# Tuning a nanobody against a Bacteroidota acyl carrier protein

The target was an acyl carrier protein from Bacteroidota: MTRQEILDELKKVLAPYTADKEALAKVDENTDLIKDLKINSANLVDIIIDAESKYNIEIDYDSADRMTNVGSCIDVISEKMGQGQV

The starting binder was a 122-residue nanobody: QWQLVESGGGLVQAGGSLRLSCTASGFDYRILETGWYRQTAGNEREWVAFIVTESFIDYADSVKGRFTISRDNAKNTVYLQMNSLKPEDTAVYYCATRVTSYLRPGESSYYWGQGTPVTVSS

Co-folded model of the target and the binder:
């Protein structure tokens, strides 16, 4: 998948957890998940689980630690998809 | 079987410190989140802190600046360092860990420890 294709699907993953739908429509790779999208910190785990299911990947601790903004989320997803995760 | 074991509770004077530990053991589950909660008699459990990763840590307002949560992945252990303890911190402290479930892909399960009592005397 291209980065834009990953982003388009990632928006669907984020949508249930963001209070600010206008911010979601305007996301770019620097958009912070908590500060900019106002996602509840307690829902970060839900987002990880939903992304693992959508992309058929496994996100380990070190990868989850990197997922602070939209760009880093795309990076992790792209890496795990490219690895052919078991 | 998946297990969580808390330790480090006890009796301490106000102003003192304790370090709680939450050690996980089990098979085929990945830990996604560990949180600390506390409960006094007759009250609901109160959230204290959680950690997903080093980049995703949060604390209840009542403990910010005094408590620090951290994780040692090599030991599957989460720590709660409690400094500047006050009598109102007296409670049974529970850890809870959220893990993925292989039986229901895309879902997670919560596991709770048995609790470790903390008493802060004035």
């Amino acid at each position: 998948m291209t980065r834009q294709e990953i982003l388009d699907e990632l928006k669907k993953v984020l949508a249930p957890y963001t209070a600010d739908k206008e911010a979601l429509a305007k996301v770019d790779e620097n958009t912070d998940l908590i500060k900019d999208l106002k996602i509840n910190s307690a829902n970060l785990v839900d987002i990880i689980i939903d992304a693992e299911s959508k992309y058929n990947i496994e996100i380990d601790y070190d990868s989850a630690d990197r997922m602070t903004n939209v760009g880093s989320c795309i990076d992790v997803i792209s890496e795990k998809m490219g690895q052919g995760q078991v | 079987q998946w297990q969580l074991v808390e330790s480090g509770g006890g009796l301490v004077q106000a102003g003192g410190s304790l370090r709680l530990s939450c050690t996980a053991s089990g098979f085929d589950y990945r830990i996604l989140e560990t949180g600390w909660y506390r409960q006094t008699a007759g009250n609901e459990r109160e959230w204290v802190a959680f950690i997903v990763t080093e980049s995703f840590i949060d604390y209840a307002d009542s403990v910010k600046g005094r408590f620090t949560i951290s994780r040692d992945n090599a030991k599957n252990t989460v720590y709660l360092q409690m400094n500047s303890l006050k009598p109102e911190d007296t409670a049974v402290y529970y850890c809870a860990t959220r893990v993925t479930s292989y039986l229901r892909p895309g879902e997670s399960s919560y596991y709770w420890g048995q609790g470790t009592p903390v008493t802060v005397s004035s």

The site was largely helical, with hydrophobic target residues such as L44, V45, I49 and Y61 lying among the acids D46, E52, E58 and D65. The nanobody met it with all three binding loops, CDR1 to CDR3, and a little framework.

All structures and binding effects here were computed, not measured in experiments. Numbering runs sequentially along each chain, without an antibody scheme. In each trial, a script made substitutions in the best binder so far, called the parent.

## Trial 1

R30→H + S55→P changed two polar contacts. In CDR1, R30 had formed salt bridges with target E52 and E58 and a hydrogen bond to the I59 backbone. In CDR2, S55 had hydrogen-bonded to target D65.

The binding prediction was a large loss, and the variant could not be placed reliably. Histidine probably lacked arginine's reach and charge, while proline cannot donate hydrogen bonds.

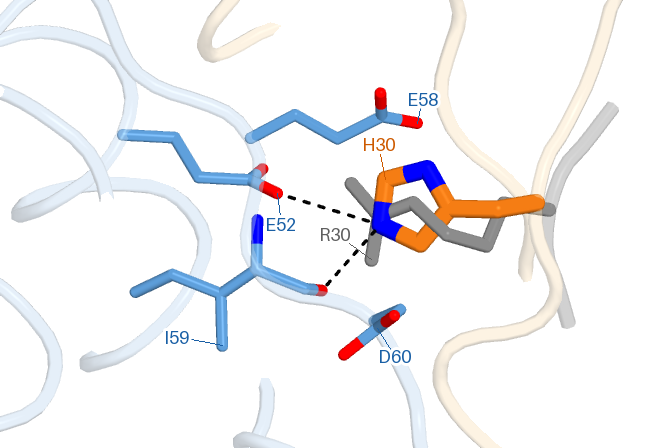
R30→H, with the old side chain gray, the new one orange, and target E52, E58 and I59 blue. Here and below, any dashes link polar atoms that lie close in one sampled model; the text follows the consensus of the predictions, so the two can differ.

## Trial 2

V52→I + S55→R enlarged two CDR2 residues, which had touched target V45 and D65 respectively.

Carrying both, the binder was predicted to attach less firmly. I52 additionally reached target L44, while R55 lay against target D65 and T68 without serine's hydrogen bonds. Losing those bonds may have outweighed the extra packing.

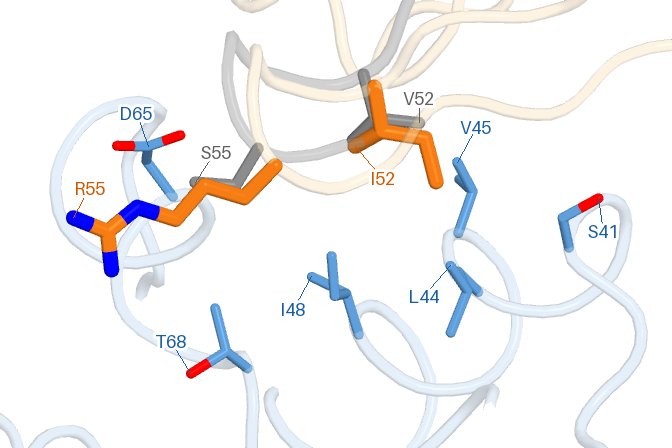
V52→I + S55→R with target L44, V45, D65 and T68.

## Trial 3

S55→R + L103→S + P105→R replaced the serine bonded to target D65 and two CDR3 residues that had no lasting contacts.

Our model suggested that this hindered recognition. R105 hydrogen-bonded to target N56, but R55 again lacked serine's bonds, and binder F56 lost target T68. The substitution shared with trial 2, S55→R, was the likeliest cause.

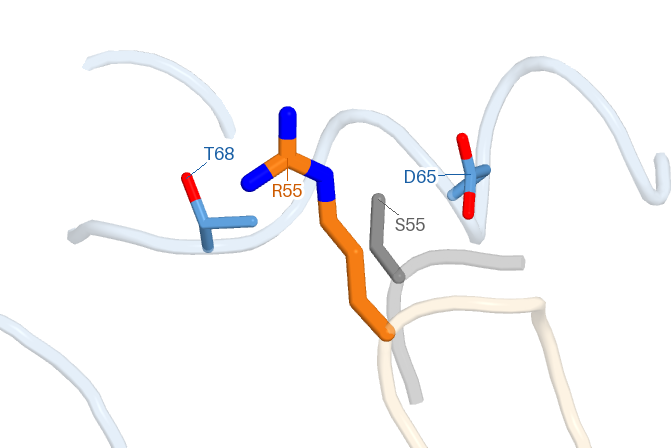
S55→R with target D65 and T68.

## Trial 4

R30→H + T53→M + F56→V altered the salt-bridging arginine and two CDR2 residues. T53 had nestled against target Y61, A64 and D65, hydrogen-bonding to the last. F56 had covered target I34, L44, M67 and T68.

All told, the variant was predicted to bind far more weakly, with no dependable structure. Removing a charge, a hydroxyl and an aromatic ring together left several plausible causes.

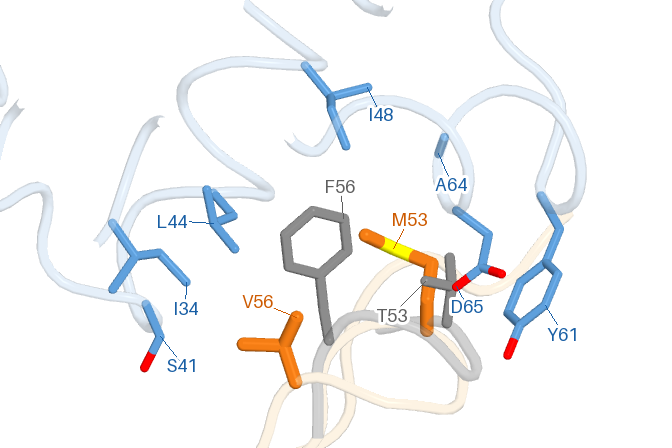
T53→M + F56→V with target I34, L44, Y61 and D65.

## Trial 5

V52→I + T53→L + R98→W spanned CDR2 and CDR3. V52 and R98 had both touched target V45, R98 had paired with target D46, and T53 had bonded to target D65.

Relative to the parent, the modelled interaction was much weaker, and its geometry uncertain. Leucine and tryptophan may have left both target acids without suitable partners.

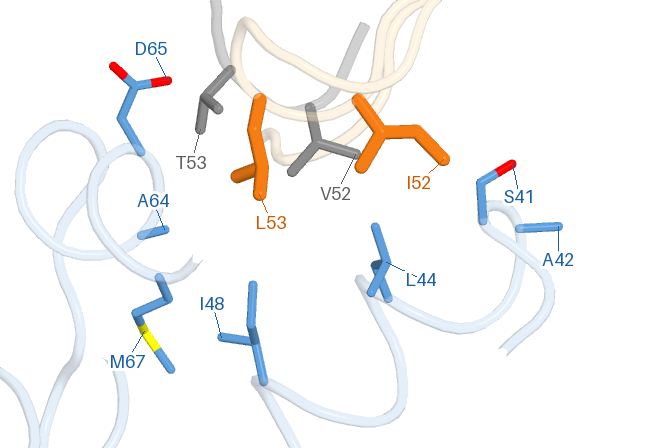
V52→I + T53→L with target L44, A64 and D65.

## Trial 6

T53→R + S55→N + E107→M replaced both CDR2 hydroxyls at target D65, plus a CDR3 glutamate that had grazed target I49.

The computed verdict was a large loss of binding, with no convincing placement. Arginine can pair with aspartate, but perhaps there was too little room here.

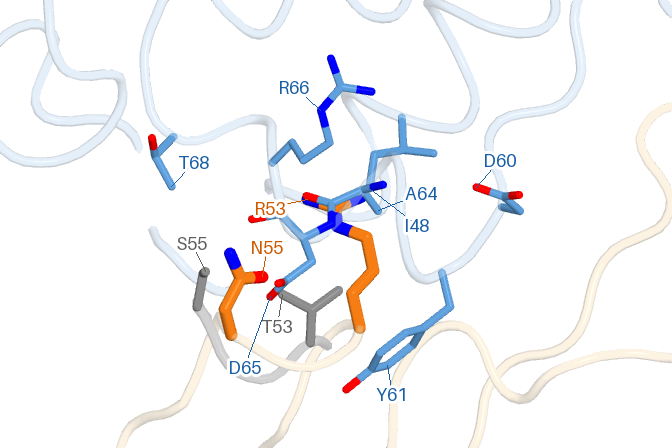
T53→R + S55→N laid onto the parent's pose, with target Y61, A64 and D65.

## Trial 7

V52→M + E54→N + G106→Y changed CDR2 and CDR3. V52 had rested on target V45, E54's backbone had hydrogen-bonded to target Y61 and D65, and G106 had skimmed target I49 and S53.

With these substitutions, the binder was expected to attach far less firmly. No trustworthy complex emerged, so crowding by methionine or tyrosine remained only a guess.

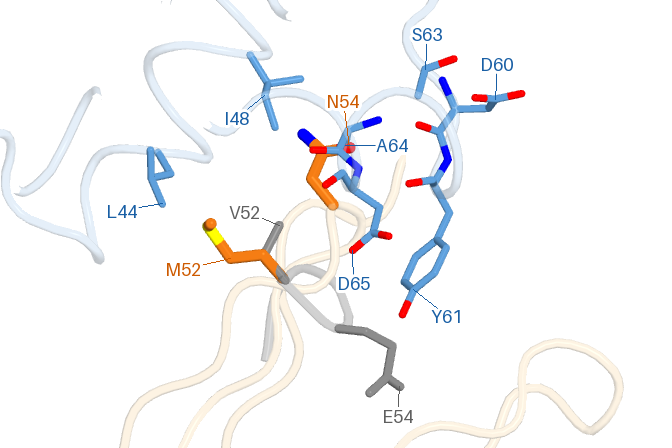
V52→M + E54→N laid onto the parent's pose, with target L44, Y61 and D65.

## Trial 8

S55→D + F56→Y + S108→T altered the serine at target D65, the ring on target I34 and L44, and a CDR3 serine that had brushed target I49.

Our model suggested greatly hindered recognition and settled on no clear arrangement. Repulsion between the new aspartate and target D65 was plausible, though not tested alone.

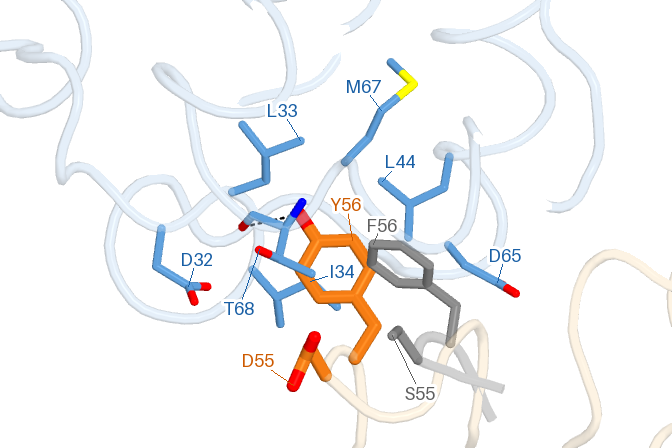
S55→D + F56→Y with target I34, L44, D65 and M67.

## Trial 9

E33→G + T100→I + P105→R changed CDR1 and CDR3. E33 had leaned on target V45, T100 had grazed target E52, and P105 had made no consistent contact.

Overall, this variant was predicted to bind more strongly, and it became the parent. G33 gave up its contact, I100 packed against target I49, and R105 brushed target N56 and V86. CDR2 contacts shifted too: F50 gained target V45, V52 traded it for target S41, and D58 hydrogen-bonded to that serine's backbone.

Removing an acid and adding a base probably suited the acidic target, and isoleucine offered hydrophobic contact, but no single substitution could claim the gain.

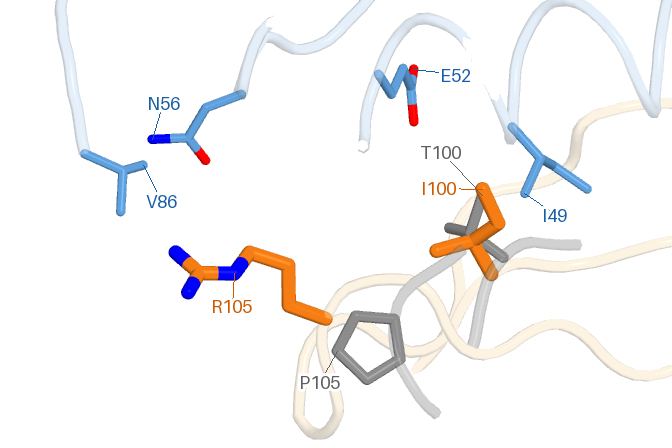
T100→I + P105→R with target I49, E52, N56 and V86.

## Trial 10

F50→Y + S55→M + D58→Q stayed within CDR2. F50 had covered target S41, A42 and V45, while S55 and D58 had hydrogen-bonded to target D65 and S41 respectively.

Against the new parent, the predicted interaction was much weaker. Y50 kept the same partners, but M55 and Q58 each preserved only part of the earlier hydrogen bonding, which may explain the drop.

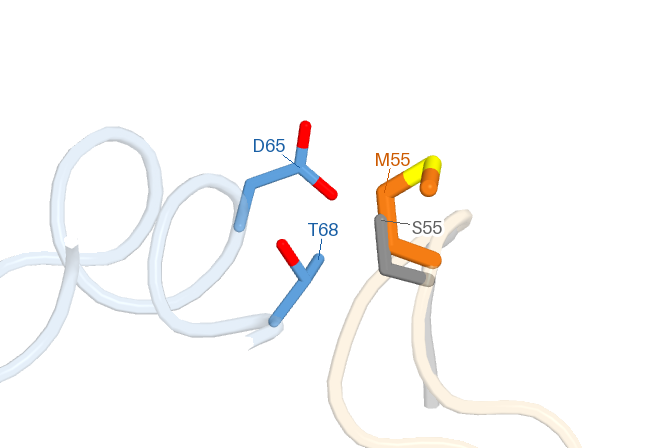
S55→M with target D65 and T68.

## Trial 11

T53→N + S55→N + I57→Y replaced both hydroxyls at target D65 and a CDR2 isoleucine that had lightly touched target S41.

The predicted effect on binding was a heavy loss, with no reliable pose. Polarity alone seemed insufficient: asparagine can hydrogen-bond, but with a different reach and geometry.

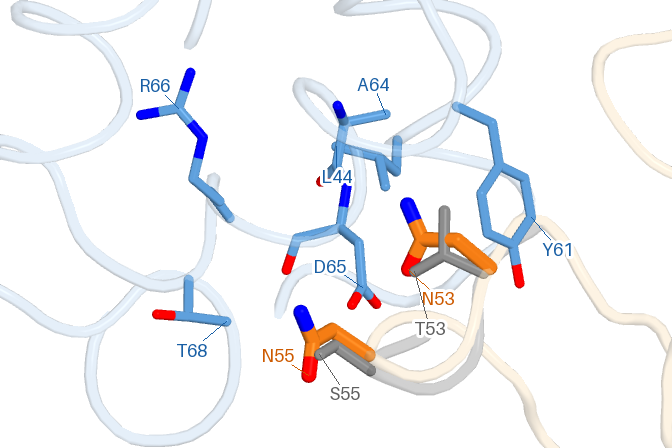
T53→N + S55→N laid onto the parent's pose, with target Y61, A64 and D65.

## Trial 12

E54→P + F56→Y flanked S55 in CDR2. E54 had bonded through its backbone to target Y61 and D65, and F56 had contacted target I34, S41, L44, M67 and T68.

Carrying this pair, the binder was predicted to attach more firmly, and it became the parent. P54 traded the backbone bonds for packing against target Y61. Y56 stayed on target I34, S41 and L44 and hydrogen-bonded to the M67 backbone. S55 lost its packing on target D65 but kept its hydrogen bonds.

Proline may have stiffened the loop while removing an unfavorable charge, and tyrosine's new bond may have helped. F56→Y had also appeared in trial 8, suggesting that its companions caused that loss.

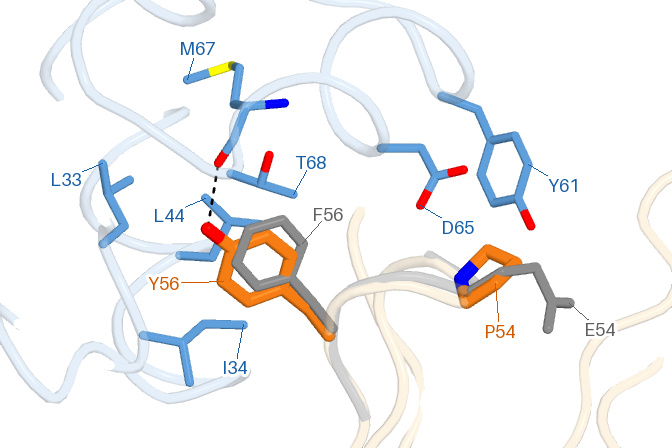
E54→P + F56→Y with target I34, L44, Y61, D65 and M67.

## Trial 13

V52→M + P54→N + I100→R involved CDR2 and CDR3. V52 now sat against target S41 and L44, P54 against target Y61, and I100 only grazed target I49 and E52.

Our model suggested much poorer recognition and could not position the binder confidently. M52 and N54 had also featured in trial 7, casting suspicion on one or both.

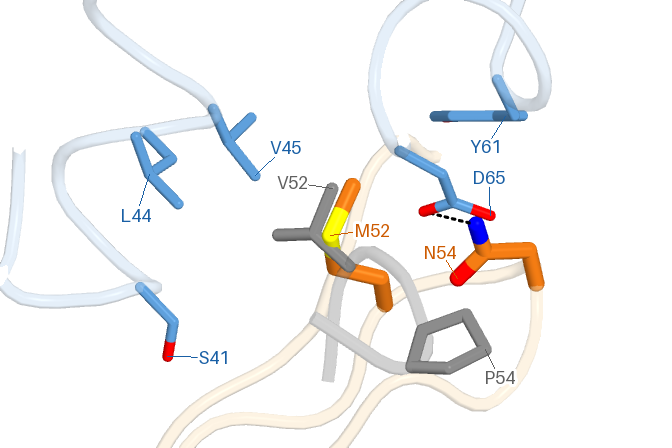
V52→M + P54→N with target S41, L44 and Y61.

## Trial 14

T53→I + D58→R + R105→Y replaced CDR2 and CDR3 residues that had hydrogen-bonded to target D65, S41 and N56 respectively.

All told, predicted binding was far weaker, and the pose unresolved. Isoleucine keeps threonine's branching but lacks its hydroxyl, one possible cost among several.

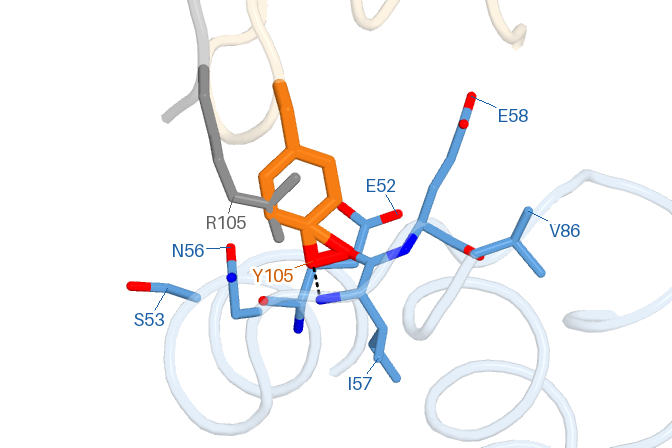
R105→Y with target E52, N56, E58 and V86.

## Trial 15

S55→R + S108→G removed the CDR2 serine bonded to target D65 and the CDR3 serine skimming target I49.

Relative to the parent, the computed interaction was weaker. R55 formed a salt bridge with target D65, bonded to its backbone and touched T68, but binder P54 lost target Y61. G108 still skimmed target I49. Even a charge pair apparently could not replace serine's close fit.

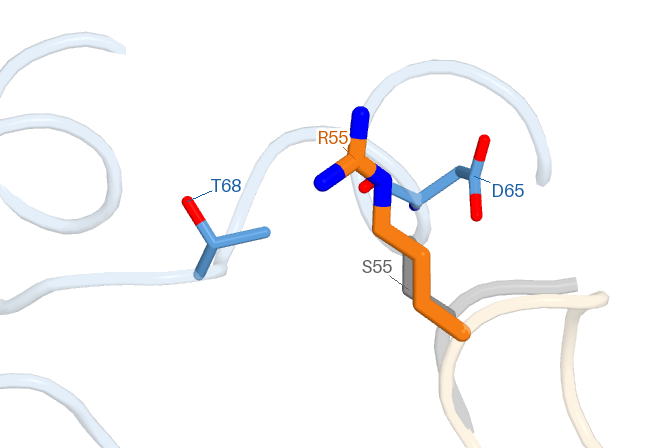
S55→R with target D65 and T68.

## Trial 16

P54→R + S55→Y + D58→Y enlarged the CDR2 residues contacting target Y61, D65 and S41 respectively.

The binding prediction was a large loss, without a credible complex. The loop probably could not hold so much bulk and keep its hydrogen bonds.

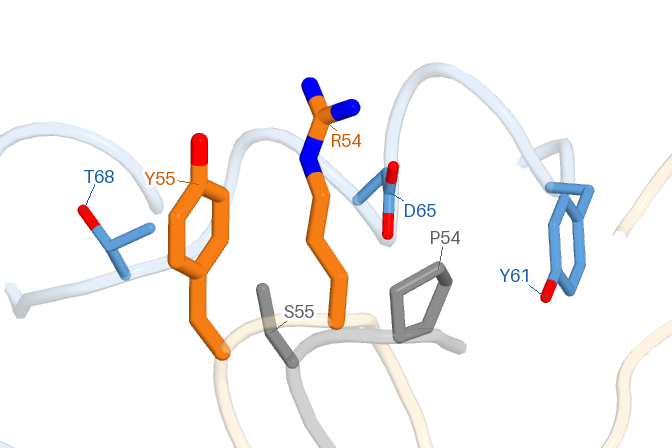
P54→R + S55→Y with target Y61, D65 and T68.

## Trial 17

L32→M + R98→Y + S108→V changed CDR1 and CDR3. L32 had rested on target V45 and I49, R98 had touched target V45 and paired with D46, and S108 had brushed target I49.

So modified, the binder was expected to attach far less firmly. M32 contacted target V45 and I48, and V108 met target I49, but Y98 only grazed target V45. The lost salt bridge was the likeliest cost.

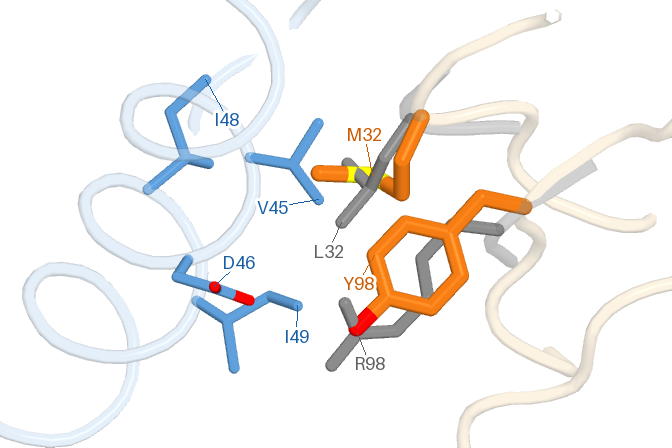
L32→M + R98→Y with target V45, D46, I48 and I49.

## Trial 18

V52→F + S108→Y introduced rings where CDR2's valine had touched target S41 and L44, and CDR3's serine had grazed target I49.

Overall, the variant was predicted to bind much more weakly. F52 reached target L44, V45, I48 and A64, while Y108 scarcely met target D46. Binder Y56 and D58 both lost their hold on target S41, suggesting that F52 wedged the loop away.

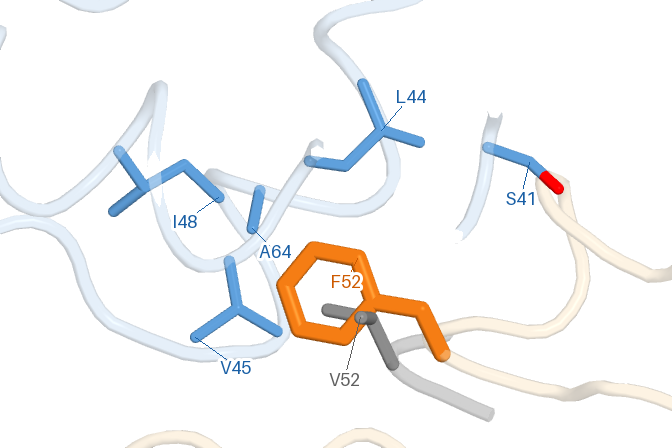
V52→F with target S41, L44, V45, I48 and A64.

## Trial 19

S55→Y + Y56→R + D58→S replaced the CDR2 residues hydrogen-bonded to target D65, M67 and S41 respectively.

Compared with the parent, the modelled interaction was far weaker, with no dependable placement. Besides endangering those bonds, the substitutions may have put a charge against hydrophobic target I34 and L44.

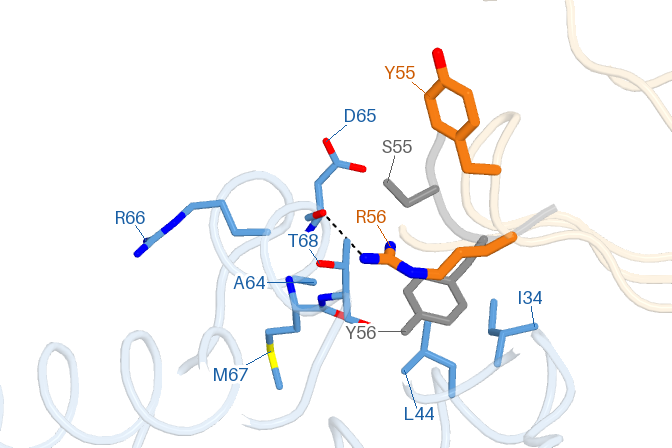
S55→Y + Y56→R with target I34, L44, D65 and M67.

## The final design

The best design came from trial 12 and carried E33→G + E54→P + F56→Y + T100→I + P105→R. It was predicted to bind far better than the start, with a confidently modelled interface.

Its sequence was: QWQLVESGGGLVQAGGSLRLSCTASGFDYRILGTGWYRQTAGNEREWVAFIVTPSYIDYADSVKGRFTISRDNAKNTVYLQMNSLKPEDTAVYYCATRVISYLRRGESSYYWGQGTPVTVSS

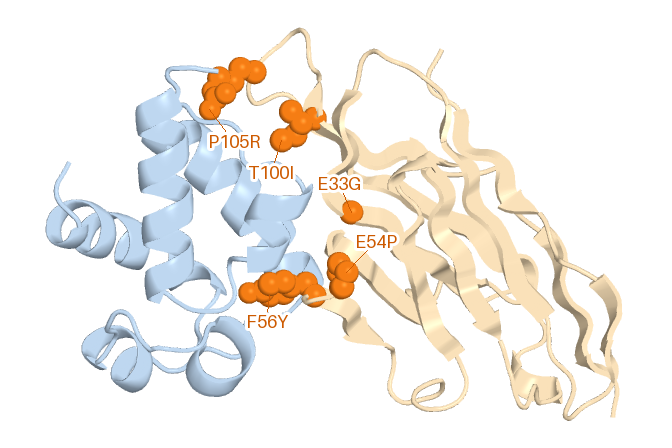
The final complex, with the target pale blue, the binder pale orange and side chains that differ from the start as orange spheres.

## What this target wants from a binder

The predictions favored a closely fitted CDR2. Small hydroxyl side chains at binder 53 and 55 bonded to target D65, and aspartate at 58 held target S41. Phenylalanine at 50 and a compact valine at 52 covered the helix bearing target L44 and V45. Proline at 54 joined framework R71 and N73 against target Y61, while tyrosine at 56 combined hydrophobic packing with a bond to target M67's backbone.

Elsewhere, the favored design kept leucine at 32 on target V45 and I49, with arginines at 30 for target E52 and E58, at 98 for target D46, and at 105 for target N56. Both improvements removed a binder glutamate, consistent with an acidic site.

The predictions argued against enlarging binder residues 52, 53 or 55, or replacing R30, D58 or R98. Every variant that did so fared worse, even when it gained contacts, although no substitution was tested alone.